The starting design was a 67-residue minibinder with two main helices, modelled against a DUF4352 domain-containing protein from Actinomycetota.

Target sequence: MFTRTSHKVTAALTATLLALALSACGGGTEADTTTAAEGEALVNAVEEEAQAKGAFDTAVVTPDKNSFTVTSPAKFTPGKFAAGQLPGQINQRFNITVSNGSAADLDLATLIIKGTTTAGACVDIFDGDAKMDGAPQTPLAAGASISFAWGISCPGAPGDELTVVLTNNAVNVVEATGKLA

Starting binder: NDDFFAGYSPEERRFLRNAMRAFVRAYERANGGPMTPEELREFREQYKPPLEPMAERLREQEAREAQ

The two are predicted to dock like this:
Amino acid sequence: MFTRTSHKVTAALTATLLALALSACGGGTEADTTTAAEGEALVNAVEEEAQAKGAFDTAVVTPDKNSFTVTSPAKFTPGKFAAGQLPGQINQRFNITVSNGSAADLDLATLIIKGTTTAGACVDIFDGDAKMDGAPQTPLAAGASISFAWGISCPGAPGDELTVVLTNNAVNVVEATGKLA
Amino acid sequence: NDDFFAGYSPEERRFLRNAMRAFVRAYERANGGPMTPEELREFREQYKPPLEPMAERLREQEAREAQ
Repeated sequence: MFTRTSHKVTAALTATLLALALSACGGGTEADTTTAAEGEALVNAVEEEAQAKGAFDTAVVTPDKNSFTVTSPAKFTPGKFAAGQLPGQINQRFNITVSNGSAADLDLATLIIKGTTTAGACVDIFDGDAKMDGAPQTPLAAGASISFAWGISCPGAPGDELTVVLTNNAVNVVEATGKLA
Repeated sequence: NDDFFAGYSPEERRFLRNAMRAFVRAYERANGGPMTPEELREFREQYKPPLEPMAERLREQEAREAQ
């Protein structure tokens, strides 16, 4: 399927990844916004189901009774073995806290943060010494809570607007706007 | 999985773990989102060669710091 055209492009994958890592993957979509909804307002932005909005340092509770909190952006200095940060960019750290108020295990393996500034999309930093290892891979038991760090490298300057969207299981659960630290 | 990083020192493995995660994440963002565990396993087997360039970067950094 992904070979929809040819099997001969396997090697290009590496070169493409480098170039694409620098391209603003996924940015741009906000243009589809808003006013269009005028037609459908209907949707009553049902997302208003309290899934997509929020603020830093504020727990967002989803309909299934799970709770997600992202701390305000903080300056972060990557350790010696960190990877992902880009030269000339500003590194930010968040702590994410998730509480499972449901009766079932909560899968967090696909949890991601996407950061965007006025200068473009951020990329992830991985730093095992700072416990920046990506999303937890073990399901969060019913009634349990977990906290973990997340790092990003962002284009721009301190004070620039930063929007962070936390997504879990393909659902945006927190959207917070603040400033690069 | 130790075999994926066979032949690298403990410090190199510490860095390579982070670097590989960053590499995978860049691929995922460019290709429509997170890979399934099976897709990730296949991806890592296909791209095992890139580890040496990443390790060389760490060694260069350490050489500068050890002056």

The binder's first helix lay across the target's Phe81 and Phe126, with arginines forming salt bridges to the target's Asp124, Asp129 and Asp133. The second helix reached the target's Lys80 and Phe81, and both helices touched its N-terminal stretch, between Thr10 and Leu17. All structures and outcomes here were computed, with no assay behind them. Every mutation was made in the binder.

## Trial 1: Ala19, Phe43 and Tyr47

This trial changed Ala19 to Met, Phe43 to Ile and Tyr47 to Phe. Ala19 had grazed the target's Ala83, Phe43 had rested on its Leu17, and Tyr47 had hydrogen bonded to the backbone of its Thr10 and Thr14.

The predicted effect was strongly negative, and the starting design stayed. No reliable pose emerged. Methionine may have crowded a spot suited to alanine, but the three changes could not be separated.

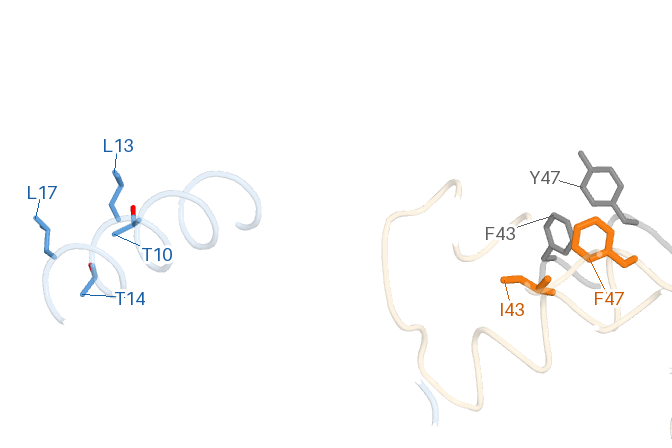
Tyr47 to Phe and Phe43 to Ile near the target's Thr10, Leu13, Thr14 and Leu17, with old side chains gray, new ones orange and target residues blue. Each close-up shows one of several predicted models, with close polar atoms joined by dashes; a bond that most other predictions lack is treated as absent in the text.

## Trial 2: Arg21, Ala30 and Tyr47

Next came Arg21 to Lys, Ala30 to Phe and Tyr47 to Asn. Arg21 had lain against the target's Phe126 and paired with its Asp133, Ala30 had no lasting contact, and Tyr47 still held the two target threonines.

The predicted effect was neutral, so nothing was kept. In a shifted pose, Lys21 preserved the salt bridge and the Phe126 contact, while Phe30 and Asn47 held nothing steadily. Either positive side chain apparently suited position 21.

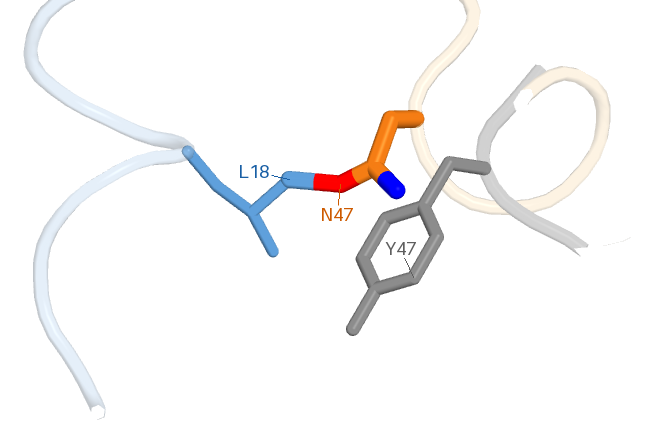
Tyr47 to Asn near the target's Leu18, with the old binder laid onto the new pose.

## Trial 3: Tyr47

A single mutation, Tyr47 to Glu, replaced the second-helix ring that touched the target's Thr14 and bonded to its backbone.

Again the prediction hardly moved, and the starting design remained the best so far. Glu47 found no steady partner, and the binder shifted, bringing Arg29 against the target's Val123. The tyrosine's contacts seemed dispensable.

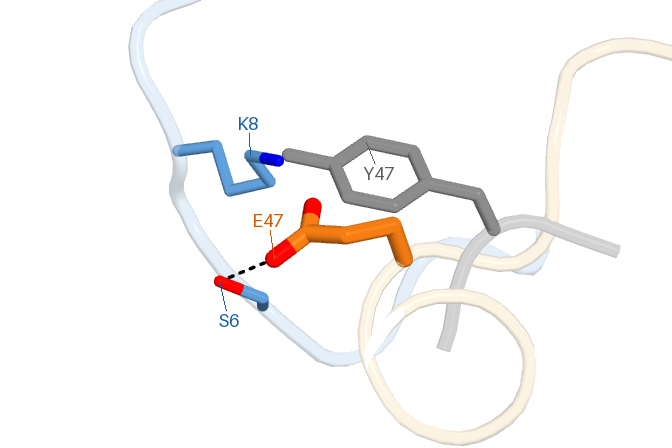
Tyr47 to Glu near the target's Ser6 and Lys8, with the old binder laid onto the new pose.

## Trial 4: Pro50

The mutation Pro50 to Thr fell in the second helix, at a residue with no regular target contact.

Its predicted effect was positive, and the variant became the best design so far. The pose shifted, but Thr50 also stayed off the target, so contacts did not explain the gain. Proline lacks the backbone NH used in helical hydrogen bonding, and replacing it may have let the helix settle differently.

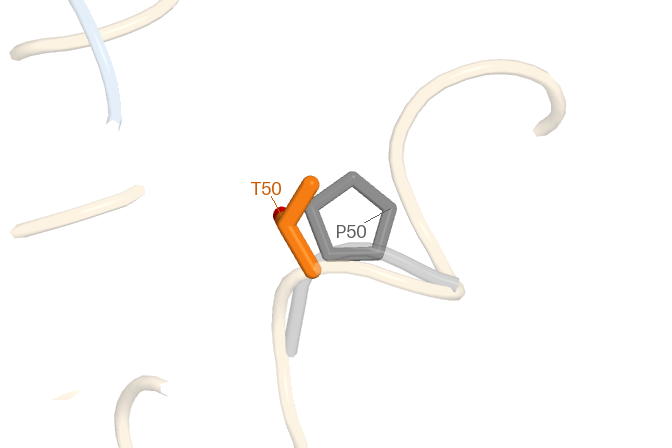
Pro50 to Thr, with the old binder laid onto the new pose and no target residue close enough to draw.

## Trial 5: Asn18, Phe23 and Glu62

This variant combined Asn18 to Asp, Phe23 to Tyr and Glu62 to Ile. Asn18 had hydrogen bonded to the backbone of the target's Phe81 and Gly128. Phe23 had touched the target's Leu17, and Glu62 had paired with its Lys80.

The set had a large negative predicted effect and was dropped. No pose could be trusted. Aspartate was a plausible cause, since it cannot donate hydrogen bonds as asparagine does and would put negative charge beside the target's Asp127, but it was not tested alone.

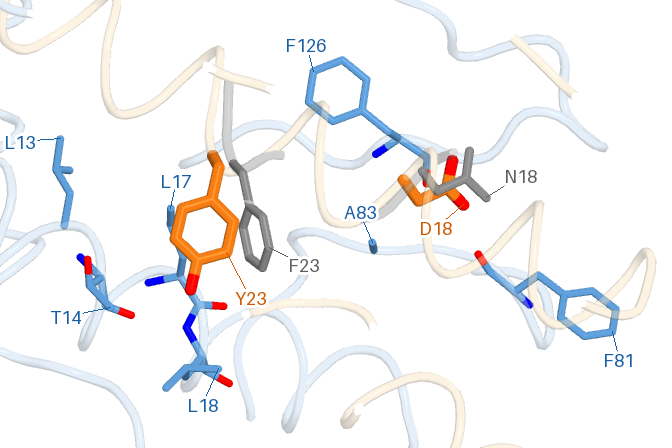
Phe23 to Tyr and Asn18 to Asp near the target's Leu17, Phe81 and Phe126, with the variant laid onto the earlier design's pose.

## Trial 6: Ser9 and Leu58

Ser9 to Thr altered a loop residue without a steady contact, while Leu58 to Trp altered a second-helix residue resting on the target's Phe81.

Together they had a positive predicted effect, and both were carried forward. Trp58 lay against the target's Lys80 and Phe81 and hydrogen bonded to the Lys80 backbone, while the binder's Glu11 gained a salt bridge to that lysine. Thr9 remained unengaged. Tryptophan's broad ring and hydrogen bond donor offered the likelier explanation, though neither mutation was isolated.

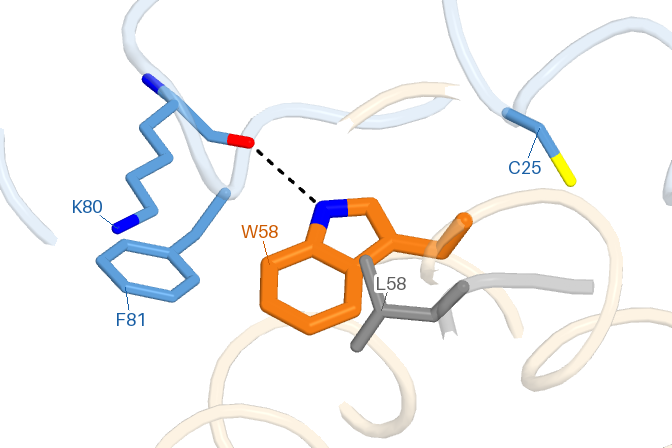
Leu58 to Trp beside the target's Cys25, Lys80 and Phe81.

## Trial 7: Glu11, Arg21 and Glu62

The mutations were Glu11 to Asp, Arg21 to Lys and Glu62 to Met. Both glutamates had formed salt bridges with the target's Lys80, and Glu11 had also touched its Phe81. Arg21 had engaged the target's Phe126 and Asp133.

The predicted effect was positive, making this the best design so far. Asp11 and Met62 gave up the salt bridges but still touched Phe81 and Lys80 respectively. Lys21 kept its partners and added a hydrogen bond to the Asp133 backbone. As the pose shifted, the binder's Tyr27, Glu39 and Gln46 gained contacts with the target's Phe2 or Arg4. The benefit may have come from this overall reseating, and no single mutation could be credited.

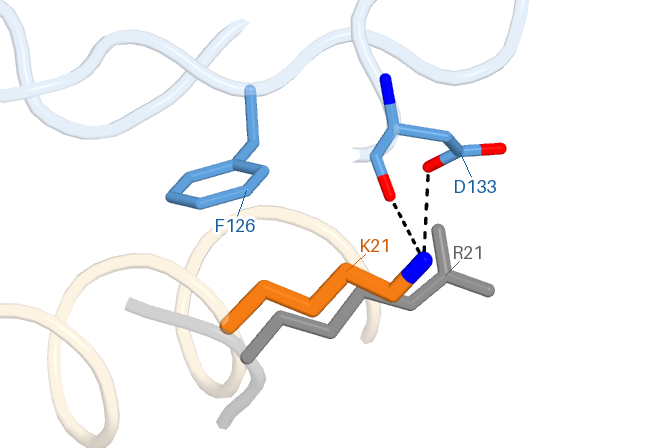
Arg21 to Lys beside the target's Phe126 and Asp133.

## Trial 8: Phe43

Phe43 to Gln put a polar side chain in place of a second-helix ring that by now rested on the target's Phe2.

The predicted effect came out negative, and the phenylalanine stayed. Gln43 only brushed the target's Val9, and in the shifted pose the binder's Tyr27 lost the target's Phe2 and Arg4. The ring had probably helped organize an aromatic cluster around Phe2.

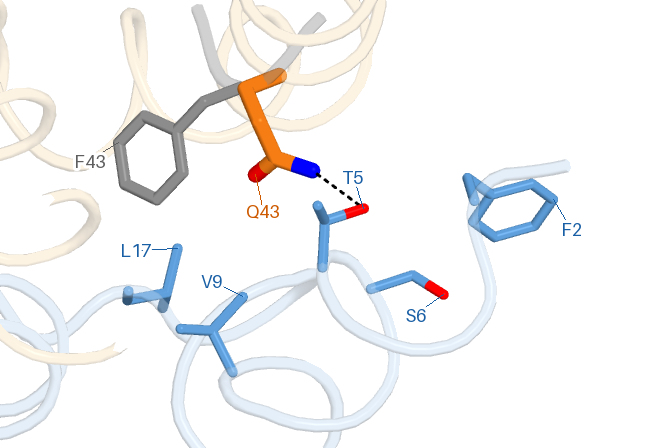
Phe43 to Gln near the target's Phe2, Val9 and Leu17.

## Trial 9: Tyr27, Arg29 and Met35

Here the changes were Tyr27 to Gln, Arg29 to His and Met35 to Leu. Tyr27 and the loop residue Met35 had both touched the target's Phe2, and Tyr27 its Arg4 too. Arg29 had met the target's strands, touching Ile112, bonding to the Ile113 backbone and pairing with Asp124.

With a negative predicted effect, the variant was set aside. Gln27 and Leu35 made no lasting contacts, and His29 only skimmed the target's Ile112 and Lys114. Two patches had loosened at once, and either might have accounted for the decline.

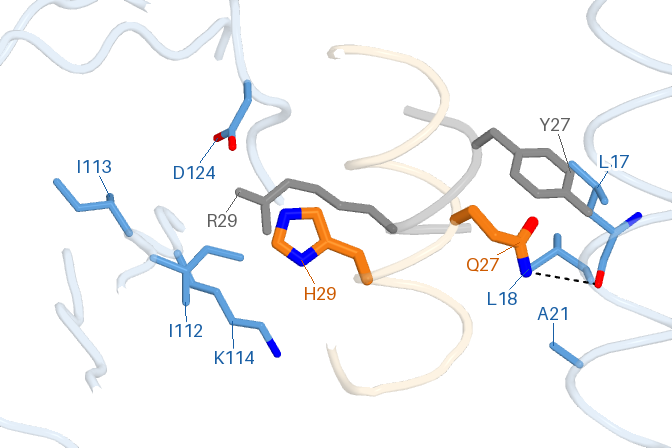
Arg29 to His and Tyr27 to Gln near the target's Leu17, Ile112, Lys114 and Asp124.

## Trial 10: Arg29 and Gln61

Arg29 to His returned, now with Gln61 to Arg. Arg29 had held the target's Ile112, Ile113 and Asp124, whereas Gln61, in the second helix, had no regular partner.

The predicted effect was sharply negative, and neither was kept. The complex had no dependable pose. Histidine is shorter than arginine and mostly uncharged, so it probably could not replace the salt bridge, although Arg61 may also have contributed.

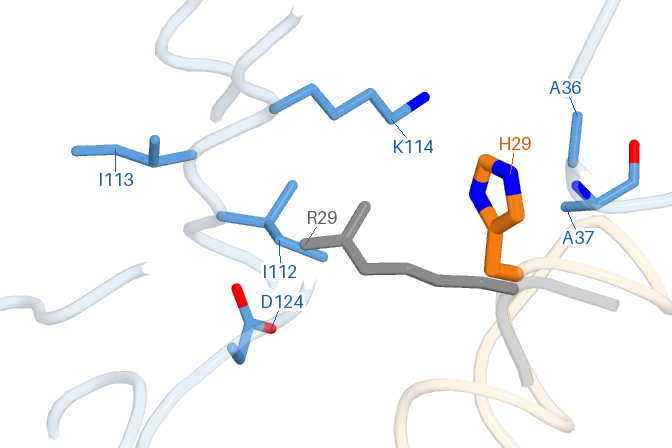
Arg29 to His near the target's Ile112, Ile113, Lys114 and Asp124, with the variant laid onto the earlier design's pose.

## Trial 11: Arg25, Arg29 and Pro34

This trial joined Arg25 to Ser, Arg29 to His and Pro34 to Val. Both arginines had touched the target's Ile112 and paired with its Asp124, and Arg25 also lay on its Phe126. Pro34, in the connecting loop, had only grazed the target's Arg4.

The net predicted effect was neutral, leaving the best design so far in place. Ser25 and His29 each hydrogen bonded to Asp124, His29 also engaged the target's Ile112 and Lys114, and Val34 settled on its Thr110 and Ile112. These contacts may have offset the loss of both salt bridges and of the binder's Tyr27 and Met35 contacts with the target's Phe2.

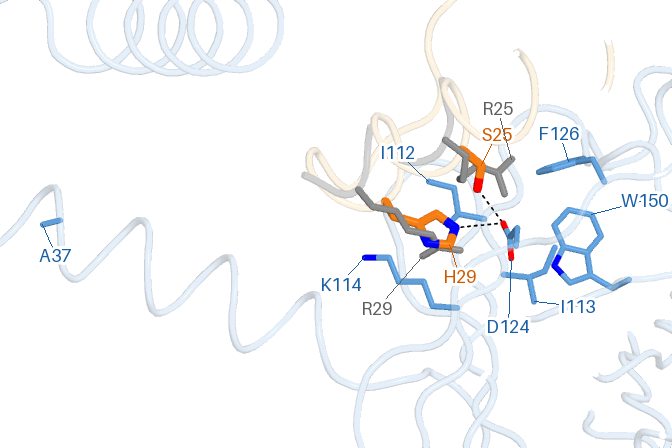
Arg29 to His and Arg25 to Ser, in the variant with Val34, near the target's Ile112, Lys114, Asp124 and Phe126.

## Trial 12: Arg25 and Arg29

Arg25 to Ser and Arg29 to His were then tried with Pro34 retained, again replacing the two partners of the target's Asp124.

This time the predicted effect was negative, and the arginines stayed. Ser25 still bonded to Asp124, but His29 made only glancing contacts. Since this variant differed from the previous one only at position 34, valine had evidently compensated there, perhaps by holding the loop against the target's hydrophobic Ile112.

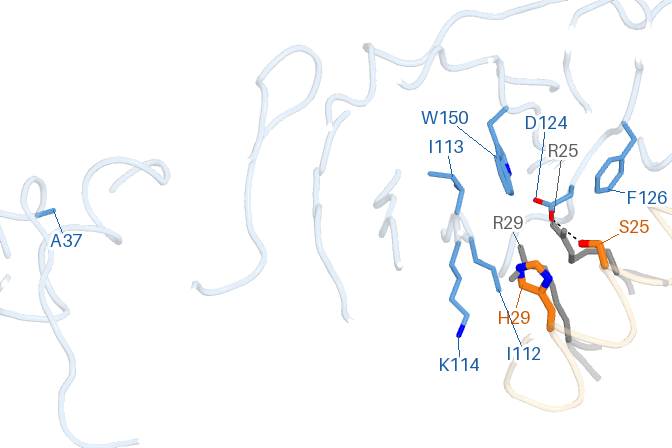
Arg29 to His and Arg25 to Ser near the target's Ile112, Lys114, Asp124 and Phe126.

## Trial 13: Arg14, Asn31 and Arg64

The next set was Arg14 to Pro, Asn31 to Glu and Arg64 to Ser. Arg14 had touched the target's Phe81 and paired with its Asp129. The loop residue Asn31 had shared a backbone hydrogen bond with the target's Arg4, and Arg64 had no steady contact.

A negative predicted effect ruled the set out. Pro14 still touched Phe81 but had no salt bridge, Glu31 barely reached Arg4, and Ser64 remained unengaged. Losing the charge while putting proline into the first helix seemed the likeliest cause, though it was not isolated.

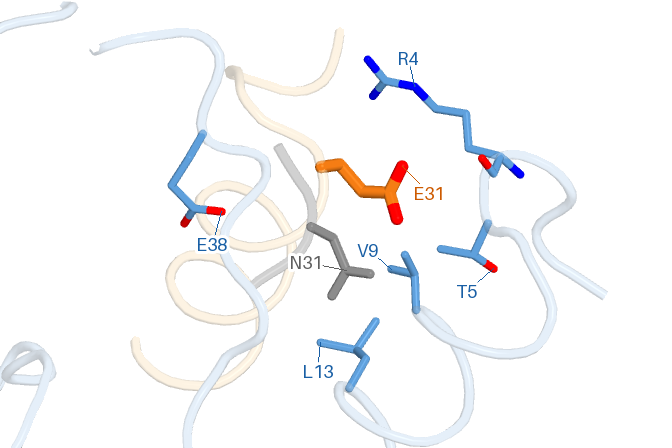
Asn31 to Glu near the target's Arg4, Thr5 and Val9.

## Trial 14: Thr50

Thr50 to Val exchanged a hydroxyl for a methyl group at a second-helix position with no lasting target contact.

The predicted effect was negligible, and threonine was retained. Val50 also stayed off the target, while a shift cost the binder some contacts with the target's Phe2. The earlier gain here had probably come from removing proline, with no need for the hydroxyl.

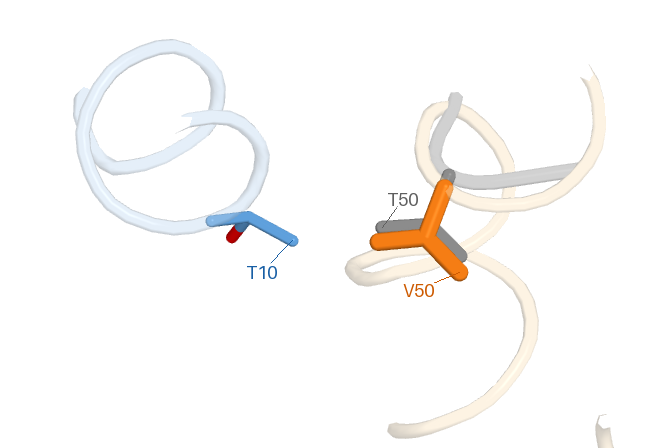
Thr50 to Val near the target's Thr10, with the old binder laid onto the new pose.

## Trial 15: Asn18, Ala30 and Trp58

This variant carried Asn18 to Tyr, Ala30 to Asn and Trp58 to Ile. Asn18 had bridged the backbone of the target's Phe81 and Gly128, and Ala30 had no regular partner. Trp58 had touched the target's Phe81 and bonded to its Lys80 backbone.

The predicted effect was heavily negative, so all three were discarded. No credible pose appeared. Tyrosine may have been too bulky for asparagine's place, and isoleucine lacks tryptophan's hydrogen bond donor.

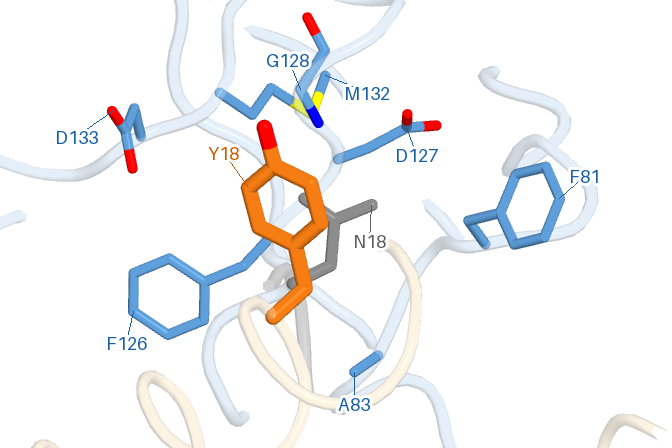
Asn18 to Tyr near the target's Phe81, Phe126, Asp127 and Gly128.

## Trial 16: Asn18, Glu42 and Trp58

Asn18 to Tyr was now accompanied by Glu42 to Tyr and Trp58 to Phe. Glu42 had touched the target's Phe2, while Asn18 and Trp58 had bonded to the target's backbone at Phe81, Gly128 and Lys80.

This also had a large negative predicted effect and went no further. Tyr18 lay against the target's Phe126 and Gly128, Phe58 touched its Phe81, and Tyr42 held nothing steadily. The hydrogen bonds from positions 18 and 58 were gone, suggesting that aromatic packing could not replace them.

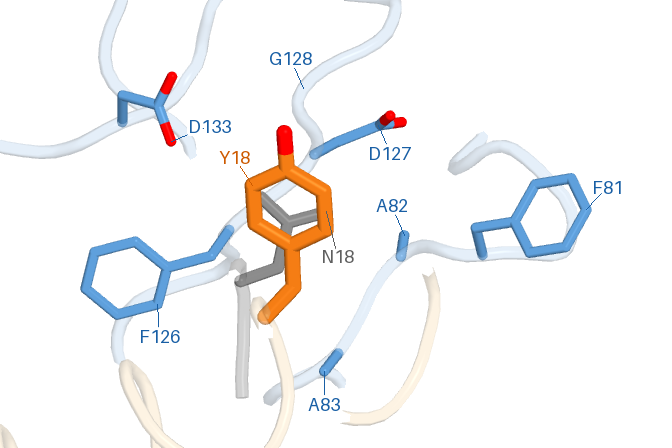
Asn18 to Tyr near the target's Phe81, Ala83, Phe126 and Gly128.

## Trial 17: Asn31

Asn31 to Ser shortened the loop residue that shared a backbone hydrogen bond with the target's Arg4.

The prediction was essentially unchanged, and the mutation was not adopted. Ser31 made no steady contact in the shifted pose, so that bond appeared to contribute little.

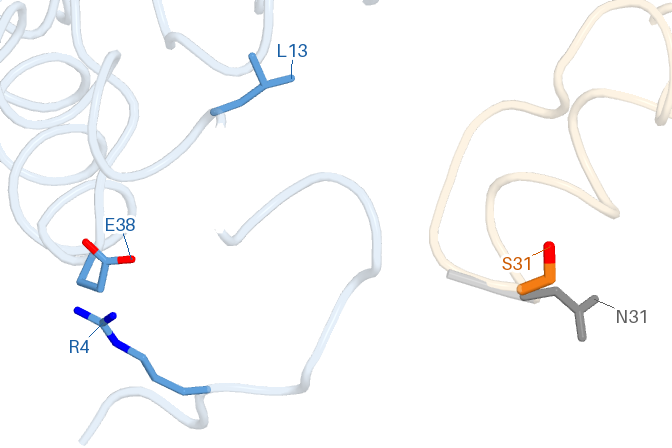
Asn31 to Ser near the target's Arg4, Leu13 and Glu38.

## Trial 18: Asp11

Asp11 to Tyr replaced a small acidic residue in the first helix that rested against the target's Phe81.

The predicted effect was strongly negative, and aspartate stayed. The binder took a different pose, in which Tyr11 had no lasting contact. Both glutamate and aspartate had fitted here, so the ring's bulk or the loss of negative charge near the target's Lys80 may have been responsible.

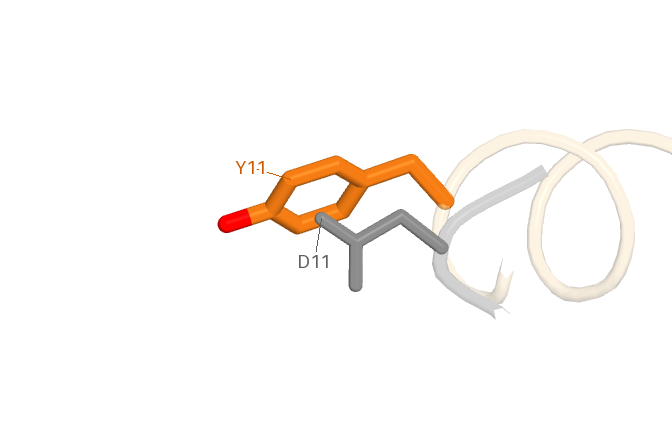
Asp11 to Tyr, with the old binder laid onto the new pose and no target residue close enough to draw.

## What the predictions favored

The overall best design came from trial 7 and carried Ser9 to Thr, Glu11 to Asp, Arg21 to Lys, Pro50 to Thr, Leu58 to Trp and Glu62 to Met. Its predicted interface was confident and far better than that of the starting design.

Final binder: NDDFFAGYTPDERRFLRNAMKAFVRAYERANGGPMTPEELREFREQYKPTLEPMAERWREQMAREAQ

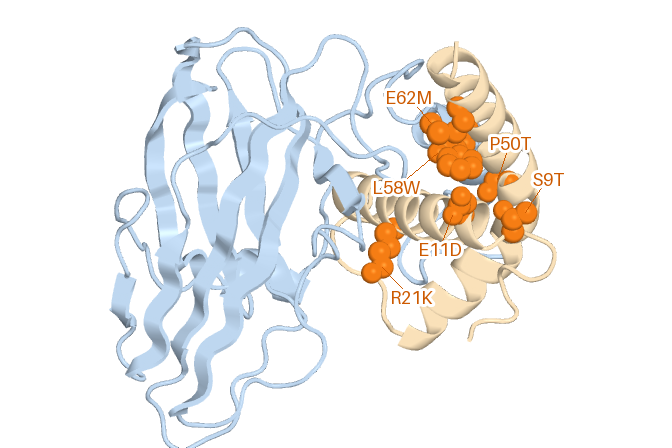
The whole final complex, with the target pale blue, the binder pale orange and the side chains that differ from the start as orange spheres.

The predictions favored a first helix that covered the target's Phe81 and Phe126 and answered its aspartates with positive charge: Arg14 for Asp129, Lys21 or Arg21 for Asp133, and Arg25 and Arg29 for Asp124. Valine at binder position 34 could make up for replacing that last pair, without an overall gain.

Around the target's Lys80 and Phe81, they favored a small acidic residue at binder position 11, Phe15 for packing, and Asn18 and Trp58 for hydrogen bonds to the target's backbone. Every variant that replaced Asn18 fared far worse, though always alongside other mutations. The target's Phe2 was best met by the binder's Phe43, with Tyr27 and Met35 in support, while binder positions 31 and 47 tolerated change.

The clearest things to avoid in the binder, by these predictions, were tyrosine at position 11, polar glutamine at 43, proline at 50, and removing both arginines from the target's Asp124 with nothing to compensate.